# Minibinder variants against a Thaicobrin-like protein

The target was a Thaicobrin-like protein from Episquamata, possibly a single domain of it. Its site consisted mostly of loops, with aromatic side chains among polar and charged ones.

Target sequence: MMKQFRDSLLPGSQLQKANVTLDPMTANPCLFLSEDRKSVRYEFRWQDLHDNPERFNNQLYVLGCEGFRAGRHYWEVTVGSEGNWAVGVARKSVRRKGFVEWITKEGIWALGRWRSKYRASNLSVETCLSLSEKLRRIQVSLNYEGGQVSFHDADTGSHLYTFSGASFSGETLLPFFHVAGRGPITISP

Starting minibinder, 67 residues: MLSEEKLEELEEILDEKDVDYEEIQDVEELIHLRVYKNDDGEFEKYDNEIETDLTLEDLEKMLSILQ

Predicted starting complex, target first:
């Protein structure tokens, strides 16, 4: 009782900056990672990479290396002004082979741009976010025990979207990235 | 960059197959969702639930235009 009570009070209160790096073993062959694993860009050409079990072989996705099982974490990304993209978190168990829509049903909690509109992964394709300005820098925040993934404009501090009511218990969450446009996504140091 | 001639050729295929798009990257993504490159370096049509009248031959022609 005392240990369980103390654990519920201690670990979730302080937001910590995560050192996110991209995992090249998960990257689709059309995604090109920078040498420091902090930037990803899309090119319409396939690298000669093995189709290992961890690799997305269809979807233009890549995952981060650091997994989260508790606590509150944040990282910041710079996104392109054109093309389709998404950023957020995914279950480590997310399907790697074949068509995997970036939606919460598949274990992906993400905010992104599709056909010039901003969308969240729990909303239908016909529902878009009413955002007043083009997004450039996004803070992604994870509250594991609270079942929340939040997104803020890192330049203005404005709230963009929050996923609530998610249950992550027993799962490892990884940073998630989708890039299908000319501009790269870059993780802030 | 696509020449005007290549863009017209691409649009002819898309119009014939009644495929809609807003940006050229949408067409690239559409192809990407339907093909993969196997271990021998050859393109194969991915068997997924995305409906399309685009055959592998159509997709390979579009790939050639976009390369």
């Amino acid at each position: 009782m005392m240990k369980q009570f103390r654990d519920s009070l201690l670990p979730g209160s302080q937001l910590q900056k995560a050192n996110v790096t991209l995992d090249p073993m998960t990257a689709n062959p059309c995604l090109f990672l920078s040498e420091d694993r902090k930037s990803v860009r899309y090119e319409f050409r396939w690298q000669d990479l093995h189709d290992n079990p961890e690799r997305f072989n269809n979807q233009l996705y890549v995952l981060g290396c650091e997994g989260f099982r508790a606590g509150r974490h944040y990282w910041e990304v710079t996104v392109g002004s054109e093309g389709n993209w998404a950023v957020g978190v995914a279950r480590k168990s997310v399907r790697r082979k074949g068509f995997v829509e970036w939606i919460t049903k598949e274990g992906i909690w993400a905010l992104g741009r599709w056909r010039s509109k901003y969308r969240a992964s729990n909303l239908s394709v016909e529902t878009c976010l009413s955002l007043s300005e083009k997004l450039r820098r996004i803070q992604v925040s994870l509250n594991y025990e609270g079942g929340q993934v939040s997104f803020h404009d890192a330049d203005t501090g404005s709230h963009l979207y929050t996923f609530s009511g998610a249950s992550f218990s027993g799962e490892t969450l990884l940073p998630f990235f989708h890039v299908a446009g000319r501009g790269p996504i870059t993780i802030s140091p | 960059m696509l020449s005007e001639e290549k863009l017209e050729e691409l649009e002819e295929i898309l119009d014939e197959k009644d495929v809609d798009y807003e940006e050229i990257q949408d067409v690239e993504e559409l192809i990407h969702l339907r093909v993969y490159k196997n271990d021998d370096g050859e393109f194969e049509k991915y068997d997924n639930e995305i409906e399309t009248d685009l055959t592998l031959e159509d997709l390979e022609k579009m790939l050639s235009i976009l390369q």

The binder's second helix initially supplied much of the interface, reaching target Y42, F44, W46, N84, F99, R115 and R182. All structures and binding outcomes here came from computation, and none was measured. Each trial was built on the best design so far, called the incumbent.

## Trial 1: Y46A and I50G

Relative to the starting design, Y46A with I50G made the predicted interaction stronger. Both binder loop positions gave up their packing, Y46 against target N58 and I50 against target F99, while binder H32 gained a backbone hydrogen bond to N58. Smaller side chains may have let the helix settle, though neither mutation was tested alone. Both were carried forward.

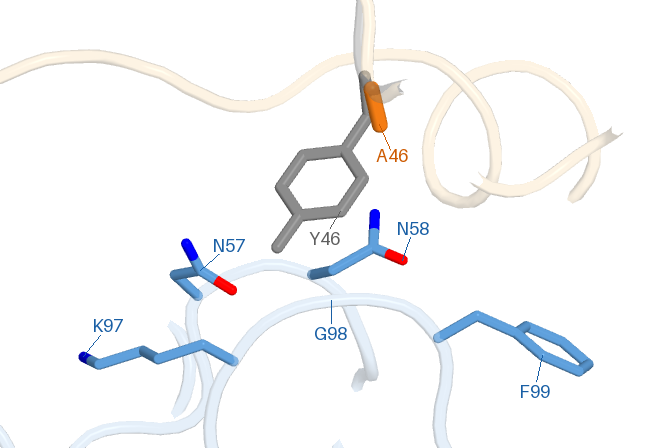
Y46A near target N58, G98 and F99, with the old side chain gray, the new one orange and target residues blue. Throughout, dashed lines are the polar contacts of just the one model drawn; the description keeps to bonds found in a majority of the models.

## Trial 2: R34P and F43V

All told, the R34P and F43V variant was predicted to bind far more weakly, and it could not be placed reliably. Binder R34 had made no lasting target contact, whereas F43, on the second strand, had rested against target W46. Proline may have distorted the second helix, and valine may have covered the tryptophan poorly.

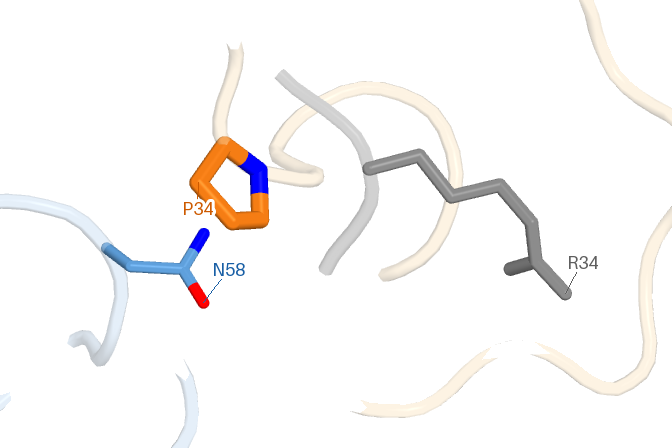
R34P near target N58, overlaid on the incumbent's pose.

## Trial 3: E29R and N48Y

With E29R and N48Y, expected affinity fell sharply, leaving no dependable binding mode. Binder E29, on the second helix, had hydrogen-bonded to target N84, and loop residue N48 had only grazed target F99. Charge reversal plausibly spoiled the polar contact, but the bulky tyrosine could also have interfered.

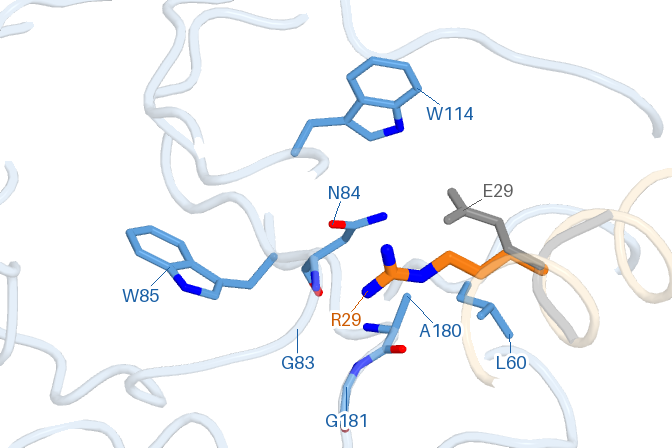
E29R among target N84, W114 and A180, overlaid on the incumbent's pose.

## Trial 4: E29Y and K37Y

Relative to the incumbent, E29Y with K37Y made the modelled interaction far weaker. Aromatic rings replaced the binder glutamate that bonded to target N84 and the first-strand lysine that lay against target W46. Either ring might have fitted badly, but the complex was too uncertain to tell.

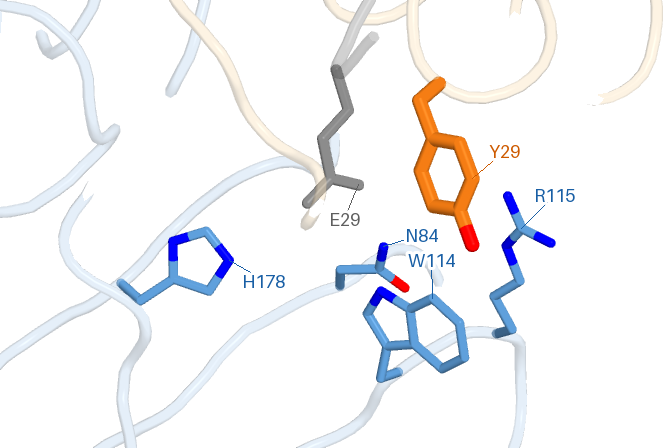
E29Y near target N84, W114 and H178, overlaid on the incumbent's pose.

## Trial 5: E29T and E49W

Overall, the E29T and E49W variant was computed to bind much more weakly, with no trustworthy placement. Threonine was probably too short to reach target N84 as binder E29 had. Loop residue E49 had merely brushed target F99, and the effect of tryptophan there remained unresolved.

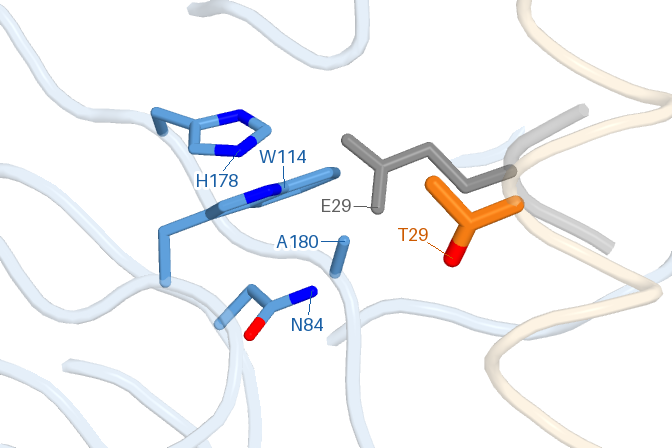
E29T with target N84, W114, H178 and A180.

## Trial 6: E29I and D39H

With E29I and D39H, predicted affinity dropped steeply, and no convincing complex emerged. Binder D39 had sat in a loop near the like charge of target D51, so histidine might have eased repulsion. Any such benefit was apparently outweighed, perhaps because isoleucine could not replace the hydrogen bond to target N84.

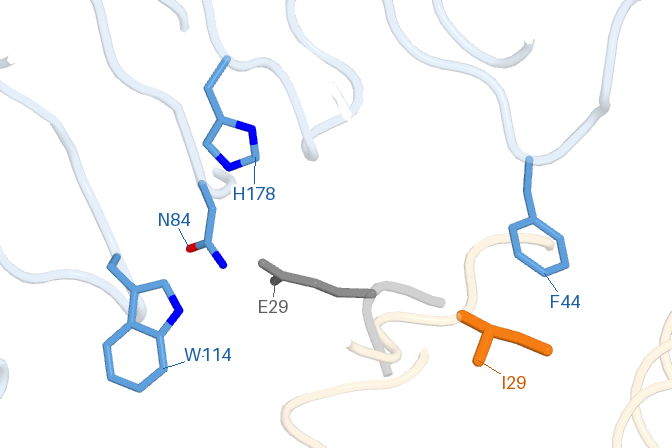
E29I near target F44, N84 and H178, overlaid on the incumbent's pose.

## Trial 7: Q25L and I31F

Compared with the incumbent, Q25L with I31F made the predicted interaction far weaker and its geometry uncertain. On the binder's second helix, Q25 had skimmed target A180 and R182, while I31 had packed against target F44. Phenylalanine may have crowded that spot, although the pair did not separate the two mutations.

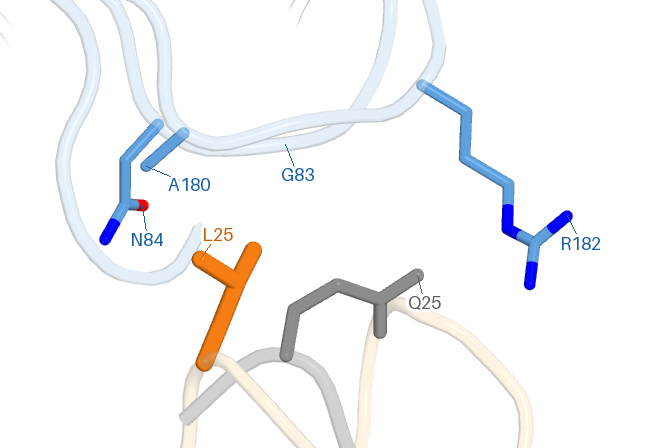
Q25L with target G83, N84, A180 and R182.

## Trial 8: L63D and Q67I

All told, the L63D and Q67I variant was predicted to bind far more weakly and lacked a reliable orientation. Binder L63, on the third helix, had covered target F44 and W46, and terminal Q67 had also touched F44. Burying a carboxylate against aromatic rings is costly, which made L63D the likelier cause.

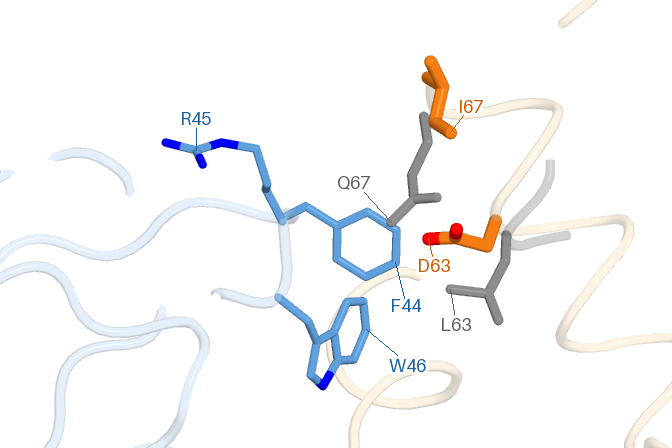
L63D and Q67I beside target F44, R45 and W46, overlaid on the incumbent's pose.

## Trial 9: L33N

With L33N, expected affinity rose greatly. Leucine at this second-helix position had packed against target F99; asparagine kept that contact and added a hydrogen bond to target Q59. Binder D39 also gained a hydrogen bond to the backbone of target D51. A small amide seemed to suit this partly polar patch, and the variant became the incumbent.

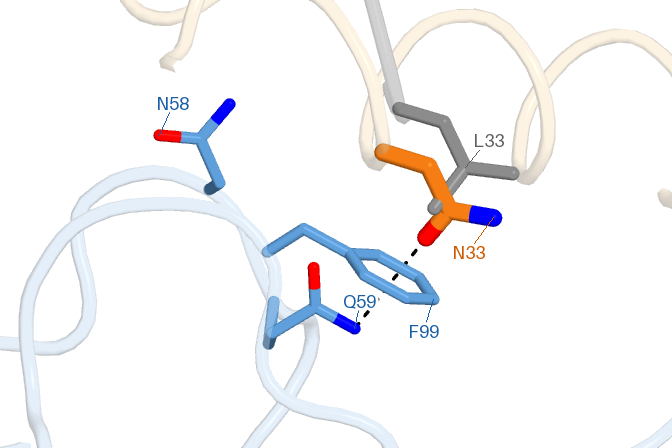
L33N with target N58, Q59 and F99.

## Trial 10: D20E and E29N

Relative to the incumbent, D20E with E29N made the computed interaction much weaker. Binder loop residue D20 had held target R115 through a salt bridge and a backbone hydrogen bond. Binder E29 had hydrogen-bonded to target N84 and H178 and packed against A180. Both replacements made only glancing contact, and binder E22 and D26 also lost hold of R115. Side-chain reach therefore appeared to matter alongside charge.

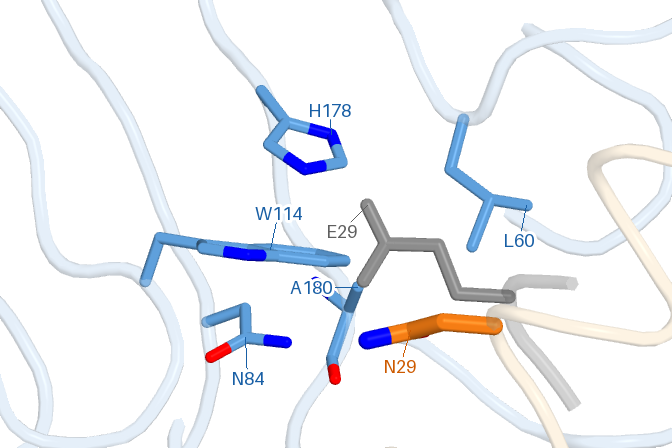
E29N among target L60, N84, H178 and A180.

## Trial 11: Q25L and Y36N

Overall, the Q25L and Y36N variant was predicted to bind more weakly. Binder L25 extended the packing from target R182 to Y42 and G181. On the first strand, position 36 traded packing against target N57 and N58 for a hydrogen bond to N58. Losses elsewhere may have outweighed the new contacts: binder E29 lost target H178 and A180, and binder D39 faced the charge of target D51 instead of bonding to its backbone.

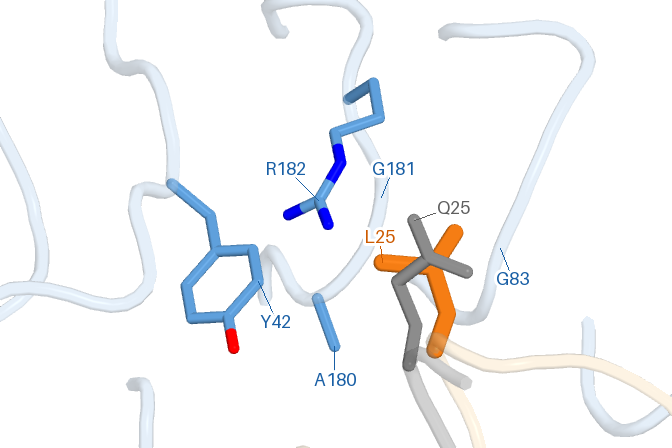
Q25L with target Y42, G181 and R182.

## Trial 12: A46L

With A46L, expected affinity stayed about the same. The binder's alanine had scarcely reached target N58 and G98, whereas leucine packed against both and against F99. The contacts did not explain why this brought no gain. A46 was retained.

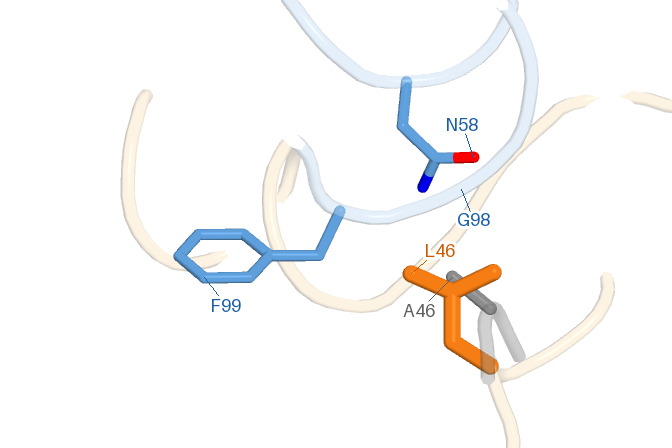
A46L with target N58, G98 and F99.

## Trial 13: G50I and L63I

Relative to the incumbent, G50I with L63I made the predicted interaction stronger. Binder I50 restored the packing against target F99 that glycine had lacked, and I63 covered target F44 and W46 as leucine had. Binder E29 lost its bond to target H178, suggesting that bond was dispensable. Better hydrophobic fit at either position could have accounted for the gain, and both mutations were carried forward.

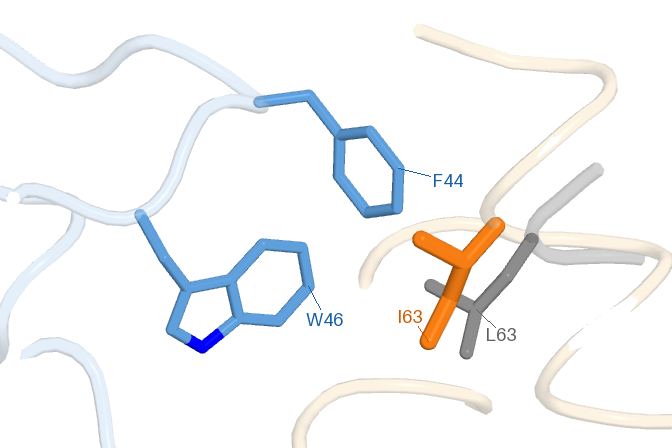
L63I with target F44 and W46.

## Trial 14: N33R and Y36E

All told, the N33R and Y36E variant was modelled as binding far more weakly. Binder R33 still lay against target F99, but E36 kept little of the tyrosine's packing against target N57 and N58. Binder D39 also lost its bond to the backbone of target D51. Removing the ring was a plausible cause, as in trial 11, though arginine's bulk or charge may have contributed.

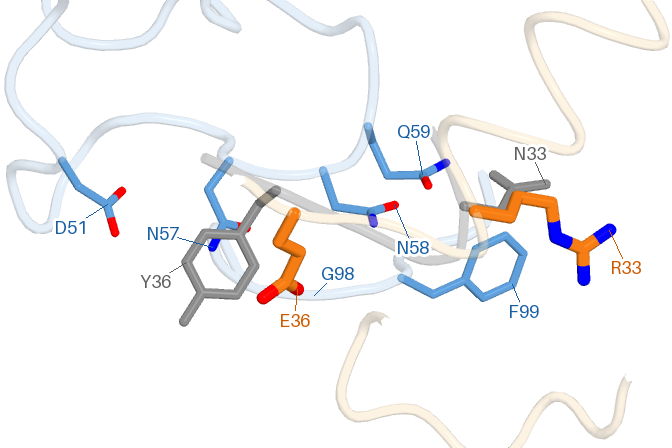
N33R and Y36E near target N57, N58, Q59 and F99.

## Trial 15: S3D and D39E

With S3D and D39E, predicted affinity hardly moved. Binder position 3 had no persistent target contact before or after. E39 kept the aspartate's hydrogen bonds to target H50 and the D51 backbone and added packing against D51, so either acid seemed acceptable. Neither mutation was kept.

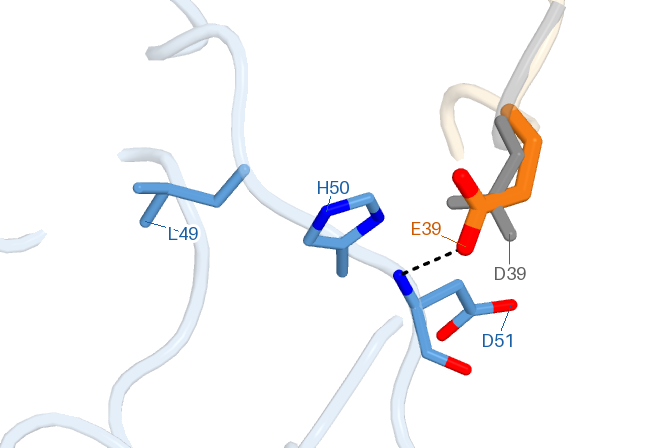
D39E with target L49, H50 and D51.

## Trial 16: D47L

Compared with the incumbent, D47L made the predicted interaction far weaker, with no credible docking arrangement. Binder D47 had made no stable target contact, so the interface offered no explanation. The aspartate may have helped shape its own loop.

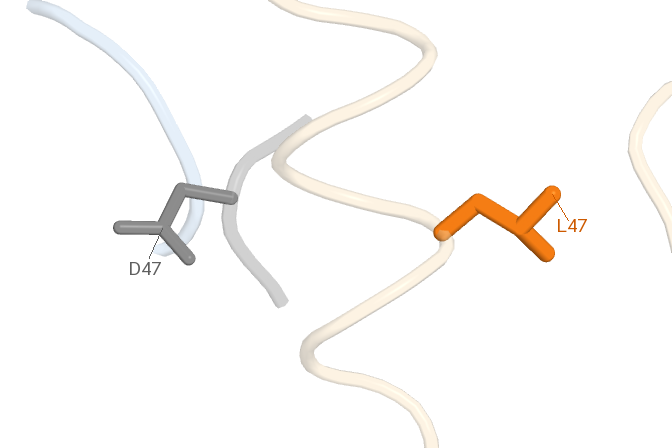
D47L overlaid on the incumbent's pose, with no target residue near enough to draw.

## The best design

The trial 13 variant ranked best overall: MLSEEKLEELEEILDEKDVDYEEIQDVEELIHNRVYKNDDGEFEKADNEIETDLTLEDLEKMISILQ

It differed from the start by L33N, Y46A and L63I, position 50 having returned to isoleucine. Its predicted binding was far stronger than the start's, and its interface was modelled with confidence.

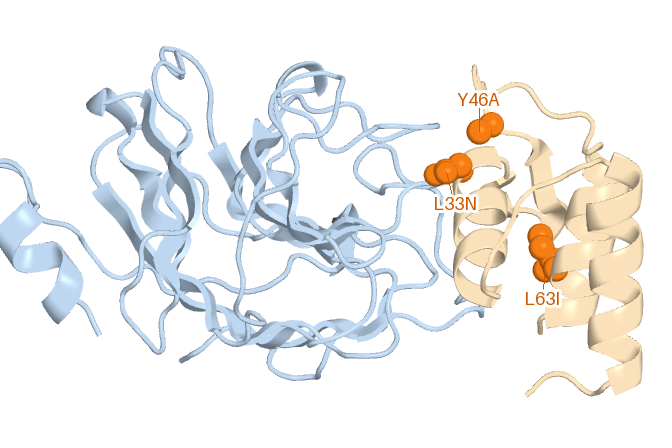
The final complex, with the target pale blue, the binder pale orange and side chains that differ from the start as orange spheres.

## What the target wanted from a binder

The predictions favored nonpolar cover for the target's aromatic residues. Binder I31, I63 and L66 met target F44, binder K37, F43 and I63 met W46, and binder I50 met F99. Binder H32 lay against target C30, Y42, F44, W46 and L60.

Around that core, they favored acids able to reach their partners: binder D26 for target R115, E28 for Y42 and R182, E29 for N84, and either acid at 39 for H50 and the D51 backbone. Asparagine at binder position 33 gave the clearest single predicted gain, although the final model showed its F99 packing without the Q59 bond. The best design also kept binder Y36 against target N57 and N58, while alanine sufficed at 46.

The predictions disfavored leucine at binder position 47. They also went against every variant that replaced E29 or Y36, or that carried leucine at 25, phenylalanine at 31, proline at 34, valine at 43 or aspartate at 63, though those warnings all came from paired mutations.